The target was the arsenate-mycothiol transferase ArsC1.

Target sequence: MKILFLCTGNSCRSILSEVLFNNRAPAGWKAFSAGSKPSGIVHPFTLKTLENLGLSTEGLFSKHIDDCEQYQPDVVITVCDQAAQEACPLYLGAAIKAHWGLSDPSHLNLPEIEKLQEFQKTIDHINRRLDVLFSLDVKQLPRAELIAEINKISNIG

Starting minibinder sequence: MNVSLEEIRRYFDELVEIMKKREPVSEELIEEFKRYREEVPDEEKRFLFEFLLTVVKYYRMYLEHGEKNLSDPIEGMIEMFEKFLERVEANQ

Co-folded model of the target and the binder:
Amino acid sequence: MKILFLCTGNSCRSILSEVLFNNRAPAGWKAFSAGSKPSGIVHPFTLKTLENLGLSTEGLFSKHIDDCEQYQPDVVITVCDQAAQEACPLYLGAAIKAHWGLSDPSHLNLPEIEKLQEFQKTIDHINRRLDVLFSLDVKQLPRAELIAEINKISNIG
Amino acid sequence: MNVSLEEIRRYFDELVEIMKKREPVSEELIEEFKRYREEVPDEEKRFLFEFLLTVVKYYRMYLEHGEKNLSDPIEGMIEMFEKFLERVEANQ
Repeated sequence: MKILFLCTGNSCRSILSEVLFNNRAPAGWKAFSAGSKPSGIVHPFTLKTLENLGLSTEGLFSKHIDDCEQYQPDVVITVCDQAAQEACPLYLGAAIKAHWGLSDPSHLNLPEIEKLQEFQKTIDHINRRLDVLFSLDVKQLPRAELIAEINKISNIG
Repeated sequence: MNVSLEEIRRYFDELVEIMKKREPVSEELIEEFKRYREEVPDEEKRFLFEFLLTVVKYYRMYLEHGEKNLSDPIEGMIEMFEKFLERVEANQ
């Protein structure tokens, strides 16, 4: 199962989703991330937060969705509202589409401790959704039921 | 050690000029950013220098490998820092 997480900038929420997914993913599952207008950097607080969790940030970079065509994902998940409203490239037409919106912790003008807390809330939110995703018996579910279950995960707050 | 937001904007403008010319960032400038990150008492300004250093990190990766990438990230780097700096400036 290959998952592509999308946000506009590919610097915070989609990067967090990719790294958290791959840290916990079952064998044979892989996530990637991309953006429609990549910022060119992974946000420094995204990097700091992941490092504080003991997760590798090596090789993370902001990338355009077209740089990900070779991955041919099975599922495409938008994590910001702007990305959910953008036209999906034609080569993703066969993938399951879902929207798992997340609050953007990276734009907050807060003291560092409070920023860390907001990033942790986003991480916890992602992890609650991943708990459900990884509990699905994707090999036994009919495709229509799999699509319905993946989209229902967005309701987990 | 004090630094004004105006001085930080001048550092950013200097870095932007370097990046637009595809020139290497001097070690002197990098060490200056590191010094500010460690020494400035204002947390938000320390974070601005952490941000500048992160831009330098990804710019150097682009110089080493970026001609092999499908997309040019430099304008995105500039936009992301600019928006953050403007937000910090508006809160002063």

All structures and binding outcomes described here were computed, not measured.

Predicted affinity improved after the binder edit Glu43 to Pro, in helix 3. The glutamate had rested against the target's Pro111 and Glu112 and hydrogen-bonded to the Glu112 backbone, bringing negative charges close together. Proline only grazed Glu112. In this setting, relief from repulsion may have outweighed the lost bond. This design became the running best.

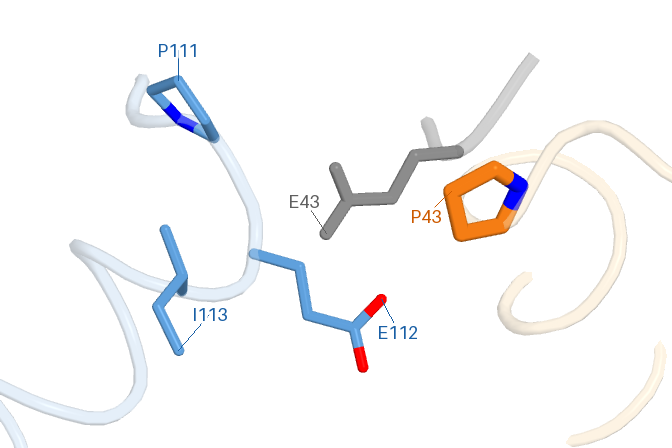
Binder Glu43 to Pro, with the old side chain gray, the new one orange, and target Pro111, Glu112 and Ile113 blue. Throughout, dashed lines are the polar contacts of just the one model drawn; the text counts only contacts that most of the models share.

The design carrying Tyr62 to Lys and Pro73 to His fell far below the running best in predicted binding. Tyr62, in helix 3, had lain against the target's Gly40 and hydrogen-bonded to its backbone, while Pro73, in helix 4, had brushed target Ser39 and Gly40. The variant could not be placed reliably on the target, and neither edit could be blamed alone. Both were dropped.

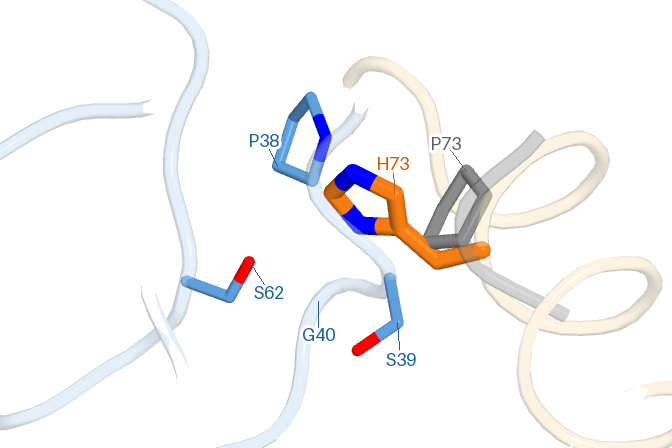
Binder Pro73 to His, with target Pro38, Ser39, Gly40 and Ser62.

With Tyr62 to Arg, Met77 to Ile and Met80 to Gln, the binder was predicted to grip far worse, and the design was set aside. In helix 4, Met77 had covered target Gly40 and Ile41, and Met80 had met Ile41 and His43. Branched isoleucine and polar glutamine may fit this patch less well than flexible, nonpolar methionines, but no dependable complex emerged to show it.

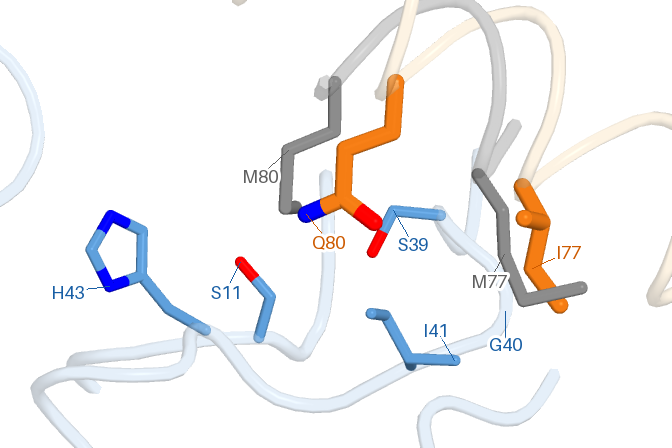
Binder Met77 to Ile and Met80 to Gln, with target Ser11, Ser39, Gly40, Ile41 and His43.

Tyr62 to Arg, Met80 to Ala and Lys83 to Glu together greatly weakened predicted binding and were discarded. Lys83, in helix 4, had made no lasting target contact. Losing the ring against target Gly40 or the methionine against Ile41 therefore seemed the likelier cause, although the bound arrangement was uncertain.

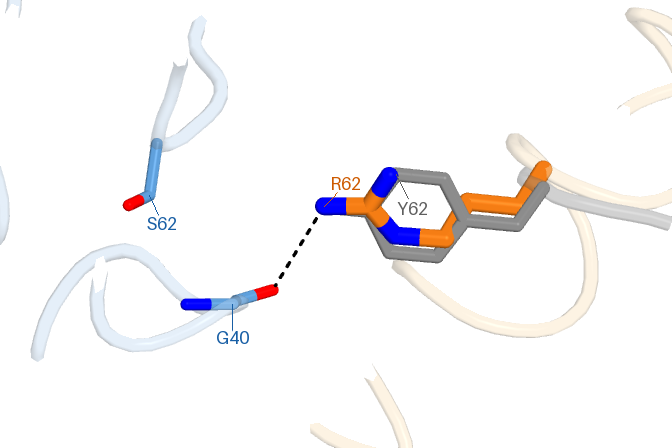
Binder Tyr62 to Arg, with target Gly40 and Ser62.

When Tyr58 to Leu, Met77 to Phe and Asn91 to Thr were made, predicted binding went down sharply. Tyr58, in helix 3, had nestled against target Ile41, Val42 and Phe61 and hydrogen-bonded to the Leu60 backbone, something a leucine side chain cannot do. The helix 4 edits might also have crowded target Gly40 or broken Asn91's hydrogen bond to target Asn109. No reliable complex was obtained, and the running best stood.

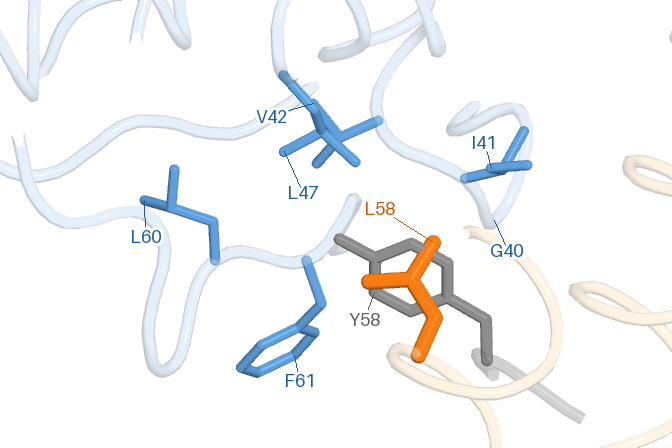
Binder Tyr58 to Leu, with target Gly40, Ile41, Val42, Leu47, Leu60 and Phe61.

Once the binder acquired Pro73 to Ala alone, the complex was predicted to be far less stable. Alanine skimmed target Ser39 and Gly40 just as proline had, while target His43 lost contact with binder Met80 and gained it with Phe47. These small shifts did not explain so large a loss. Proline's rigid ring may have helped shape helix 4, and it was retained.

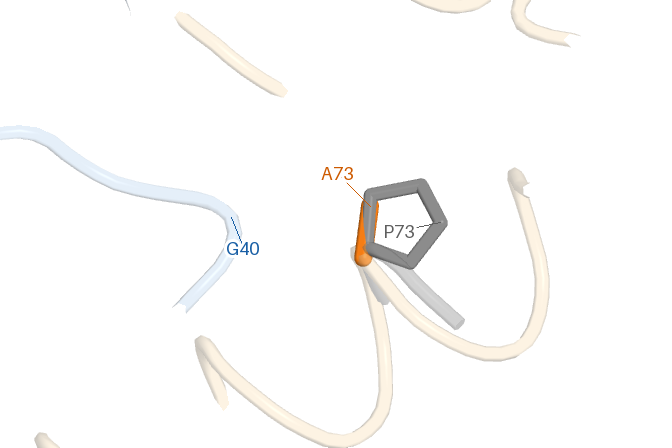
Binder Pro73 to Ala, with target Gly40.

Computed affinity rose after His65 to Arg and Phe84 to Glu. In helix 3, His65 had lacked a steady partner, whereas the longer arginine reached target Phe61. In helix 4, Phe84 had scarcely met target Lys115, whereas glutamate formed a salt bridge with it. Binder Arg87 also gained a hydrogen bond to the target's Leu110 backbone, while Asn91 lost its bond to Asn109. Either edit could have supplied the gain, and both entered the running best.

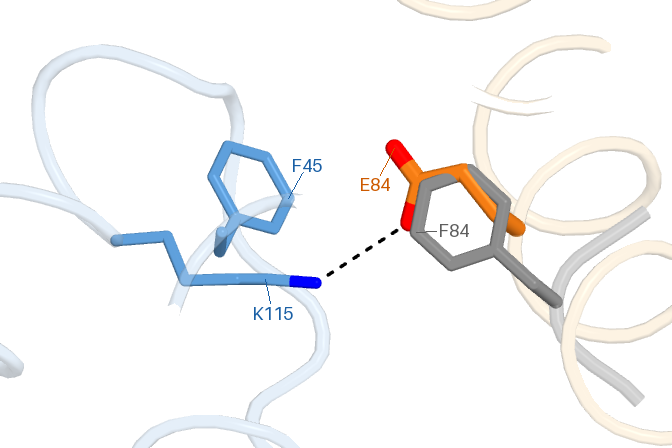
Binder Phe84 to Glu, with target Phe45 and Lys115.

A design bearing Tyr58 to Ile, Pro73 to Ser and Glu84 to Ala greatly underperformed the running best in modelled binding and was dropped. It gave up the tyrosine bonded to target Leu60, the rigid proline, and the charge paired with target Lys115. Any of these losses might have mattered, and its position on the target remained unresolved.

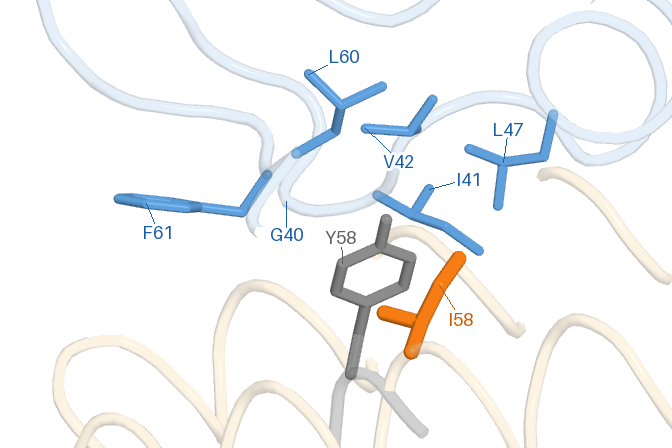
Binder Tyr58 to Ile, with target Gly40, Ile41, Val42, Leu47, Leu60 and Phe61.

With Asp72 to Arg, in helix 4, the predicted grip was about the same. Aspartate had made no steady contact, and arginine only brushed target Pro38 and His64. Binder Glu79 gained a salt bridge to target Lys37, Glu84 exchanged its bridge to target Lys115 for a hydrogen bond to His43, and Arg87 let go of target Leu110. Gains and losses may have cancelled, and the running best stayed as it was.

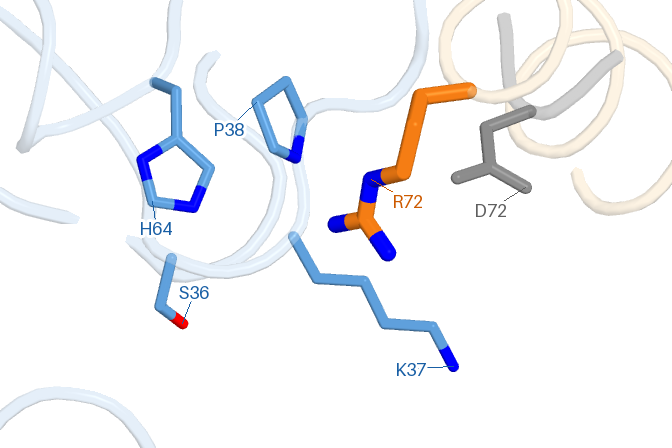
Binder Asp72 to Arg, with target Ser36, Lys37, Pro38 and His64.

Phe51 to Val and Arg65 to Tyr, both in helix 3, had essentially no net effect on predicted binding and were not adopted. Valine kept phenylalanine's contact with target Pro44, suggesting that a smaller nonpolar group could serve there. Tyr65 did not keep arginine's hold on target Phe61. Elsewhere, binder Tyr62 left target Gly40, and binder Asn69 settled against target His64.

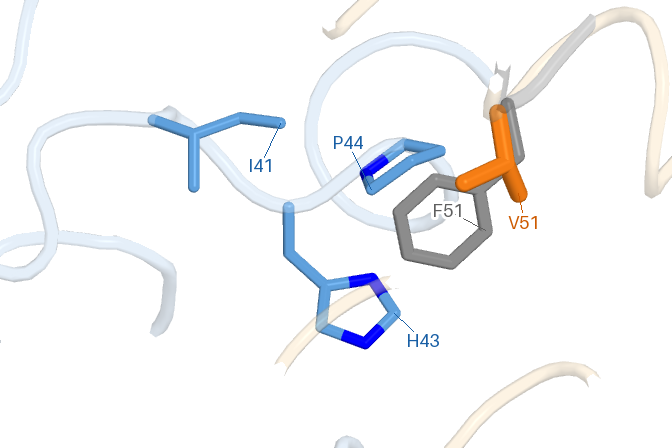
Binder Phe51 to Val, with target Ile41, His43 and Pro44.

When helix 3 received Glu44 to Asp, Tyr58 to Gln and Tyr62 to Arg, expected binding went down. Asp44 lost glutamate's light touch on target Pro111 and Glu112. Gln58 preserved the hydrogen bond to the target's Leu60 backbone but no longer packed against that residue, and Arg62 bonded to the backbones of target Gly40 and Ser62. Hydrogen bonds perhaps could not replace aromatic packing, though binder Glu84 also lost its salt bridge. The edits were left behind.

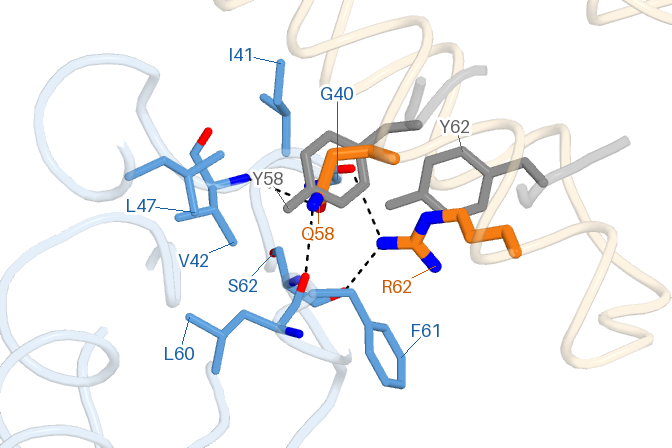
Binder Tyr58 to Gln and Tyr62 to Arg, with target Gly40, Ile41, Val42, Leu47, Leu60, Phe61 and Ser62.

After the binder took on Phe47 to Lys, Pro73 to Asn and Met80 to Trp, the modelled complex was much less stable. Phe47, in helix 3, had covered target Pro44 and Phe45. Lysine bonded to the target's Leu110 backbone but lost Pro44 and brought positive charge near Lys115. Asn73 pressed against target Gly40, and Trp80 extended to target Ser39. These added contacts apparently could not offset the repulsion or the loss of phenylalanine or proline, and the design was dropped.

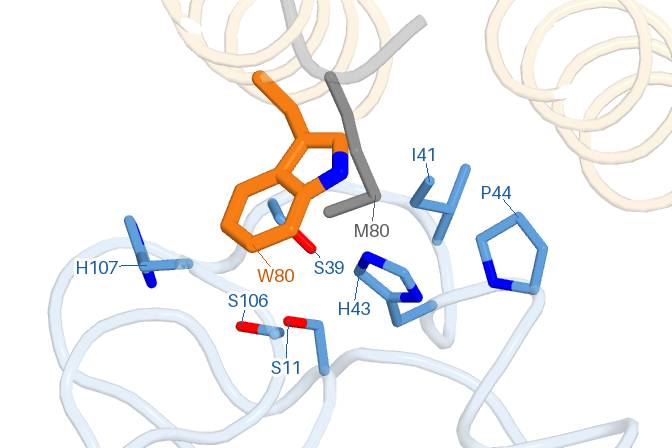
Binder Met80 to Trp, with target Ser11, Ser39, Ile41, His43, Pro44, Ser106 and His107.

Predicted affinity was greatly reduced after Thr54 to Met and Tyr58 to Gln. The compact Thr54, in helix 3, had fitted against target Ile41 and Pro44, but the longer methionine met Leu47 instead. Gln58 kept its backbone partner while losing the ring's packing against target Val42, Leu60 and Phe61. Poorer coverage of this nonpolar surface probably contributed, and neither edit was kept.

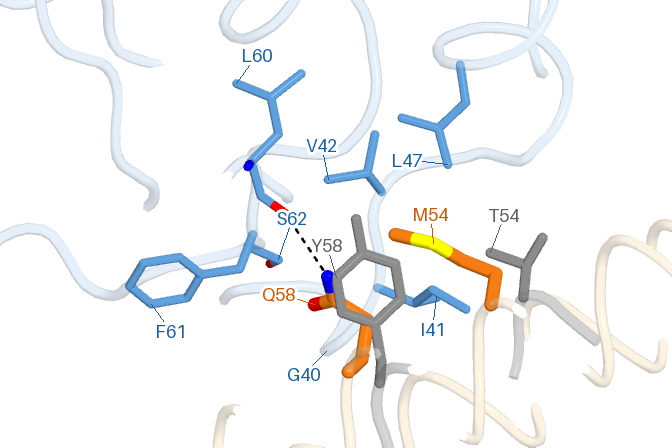
Binder Tyr58 to Gln and Thr54 to Met, with target Gly40, Ile41, Val42, Leu47, Leu60, Phe61 and Ser62.

The design carrying Pro43 to Glu, Glu44 to Asp and Asp72 to Arg outperformed the running best in predicted binding and replaced it. Glu43 regained its hydrogen bond to the target's Glu112 backbone, along with the nearby like charge. The shorter Asp44 withdrew from the target, perhaps making that charge easier to tolerate. Arg72 grazed target His64, binder Glu79 paired with target Lys37, and binder Glu84 switched from Lys115 to His43. Since Arg72 alone had made little difference, the gain seemed to need one or both helix 3 edits.

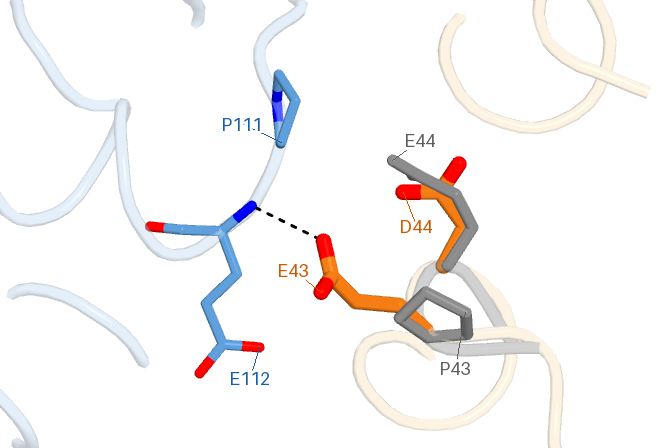
Binder Pro43 to Glu and Glu44 to Asp, with target Pro111 and Glu112 and the old binder laid onto the new pose.

With Glu84 to Arg, the binder was expected to hold the target far more weakly. The hydrogen bond to target His43 disappeared, and a positive side chain now stood near target Lys115. The lost bond and the repulsion plausibly explained the drop, which came despite new contacts between binder Arg87 and target His107. Glu84 was retained.

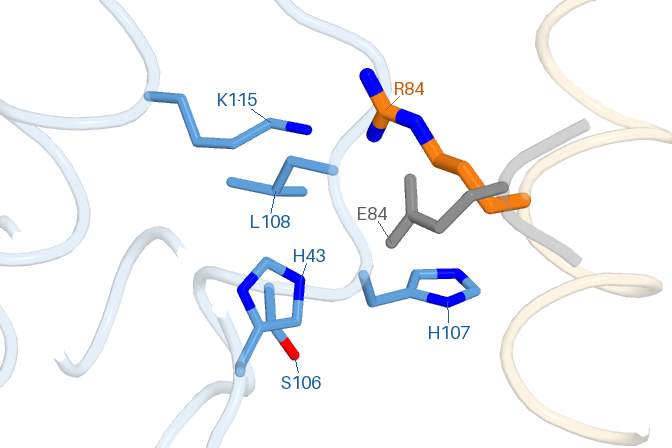
Binder Glu84 to Arg, with target His43, Ser106, His107, Leu108 and Lys115.

Tyr58 to Pro severely weakened computed binding and was not kept. Proline could offer neither the broad ring that had covered target Ile41, Val42, Leu60 and Phe61 nor a hydroxyl for the Leu60 backbone. It may also have distorted helix 3, although no trustworthy bound structure was obtained.

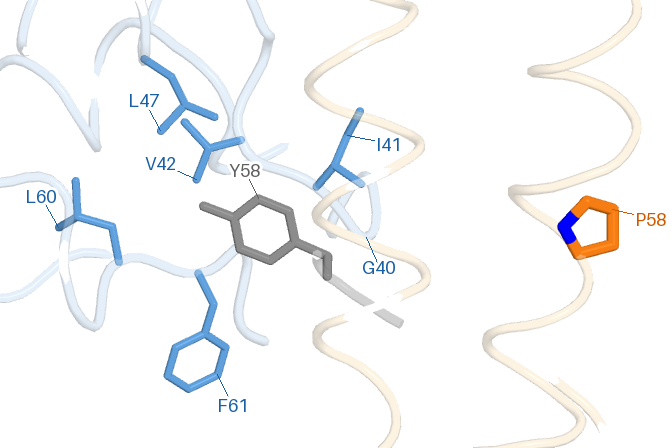
Binder Tyr58 to Pro laid onto the earlier design's pose, with target Gly40, Ile41, Val42, Leu47, Leu60 and Phe61.

The best design overall differed from the start by Glu44 to Asp, His65 to Arg, Asp72 to Arg and Phe84 to Glu. Its interface was modelled with confidence, and its predicted binding was far better than that of the start.

Final sequence: MNVSLEEIRRYFDELVEIMKKREPVSEELIEEFKRYREEVPDEDKRFLFEFLLTVVKYYRMYLERGEKNLSRPIEGMIEMFEKELERVEANQ

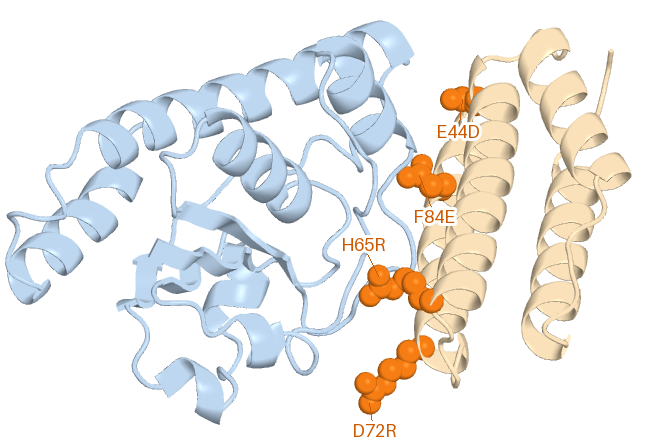
The final complex, with the target pale blue, the binder pale orange, and side chains that differ from the start as orange spheres.

The predictions favored a binder whose helices 3 and 4 covered the target from Ser39 to Phe45 and around Phe61. On helix 3, that meant tyrosines at 58 and 62, combining packing with hydrogen bonds to the target backbone, and nonpolar Phe47 and compact Thr54 beside target Pro44. Position 51 appeared to accept either phenylalanine or valine. On helix 4, it meant proline at 73 and flexible methionines at 77 and 80 against target Ile41. Of these preferences, only Tyr58 and Pro73 were tested by single edits.

Around that core, the predictions favored an acidic side chain at binder position 84, near target His43 and Lys115, in a design where Arg65 reached target Phe61 and Glu79 paired with target Lys37. The choice at binder position 43 seemed to depend on the accompanying edits. The changes to avoid, on these predictions, were replacing Pro73, giving up either interface tyrosine, and adding positive charge near the target's Lys115.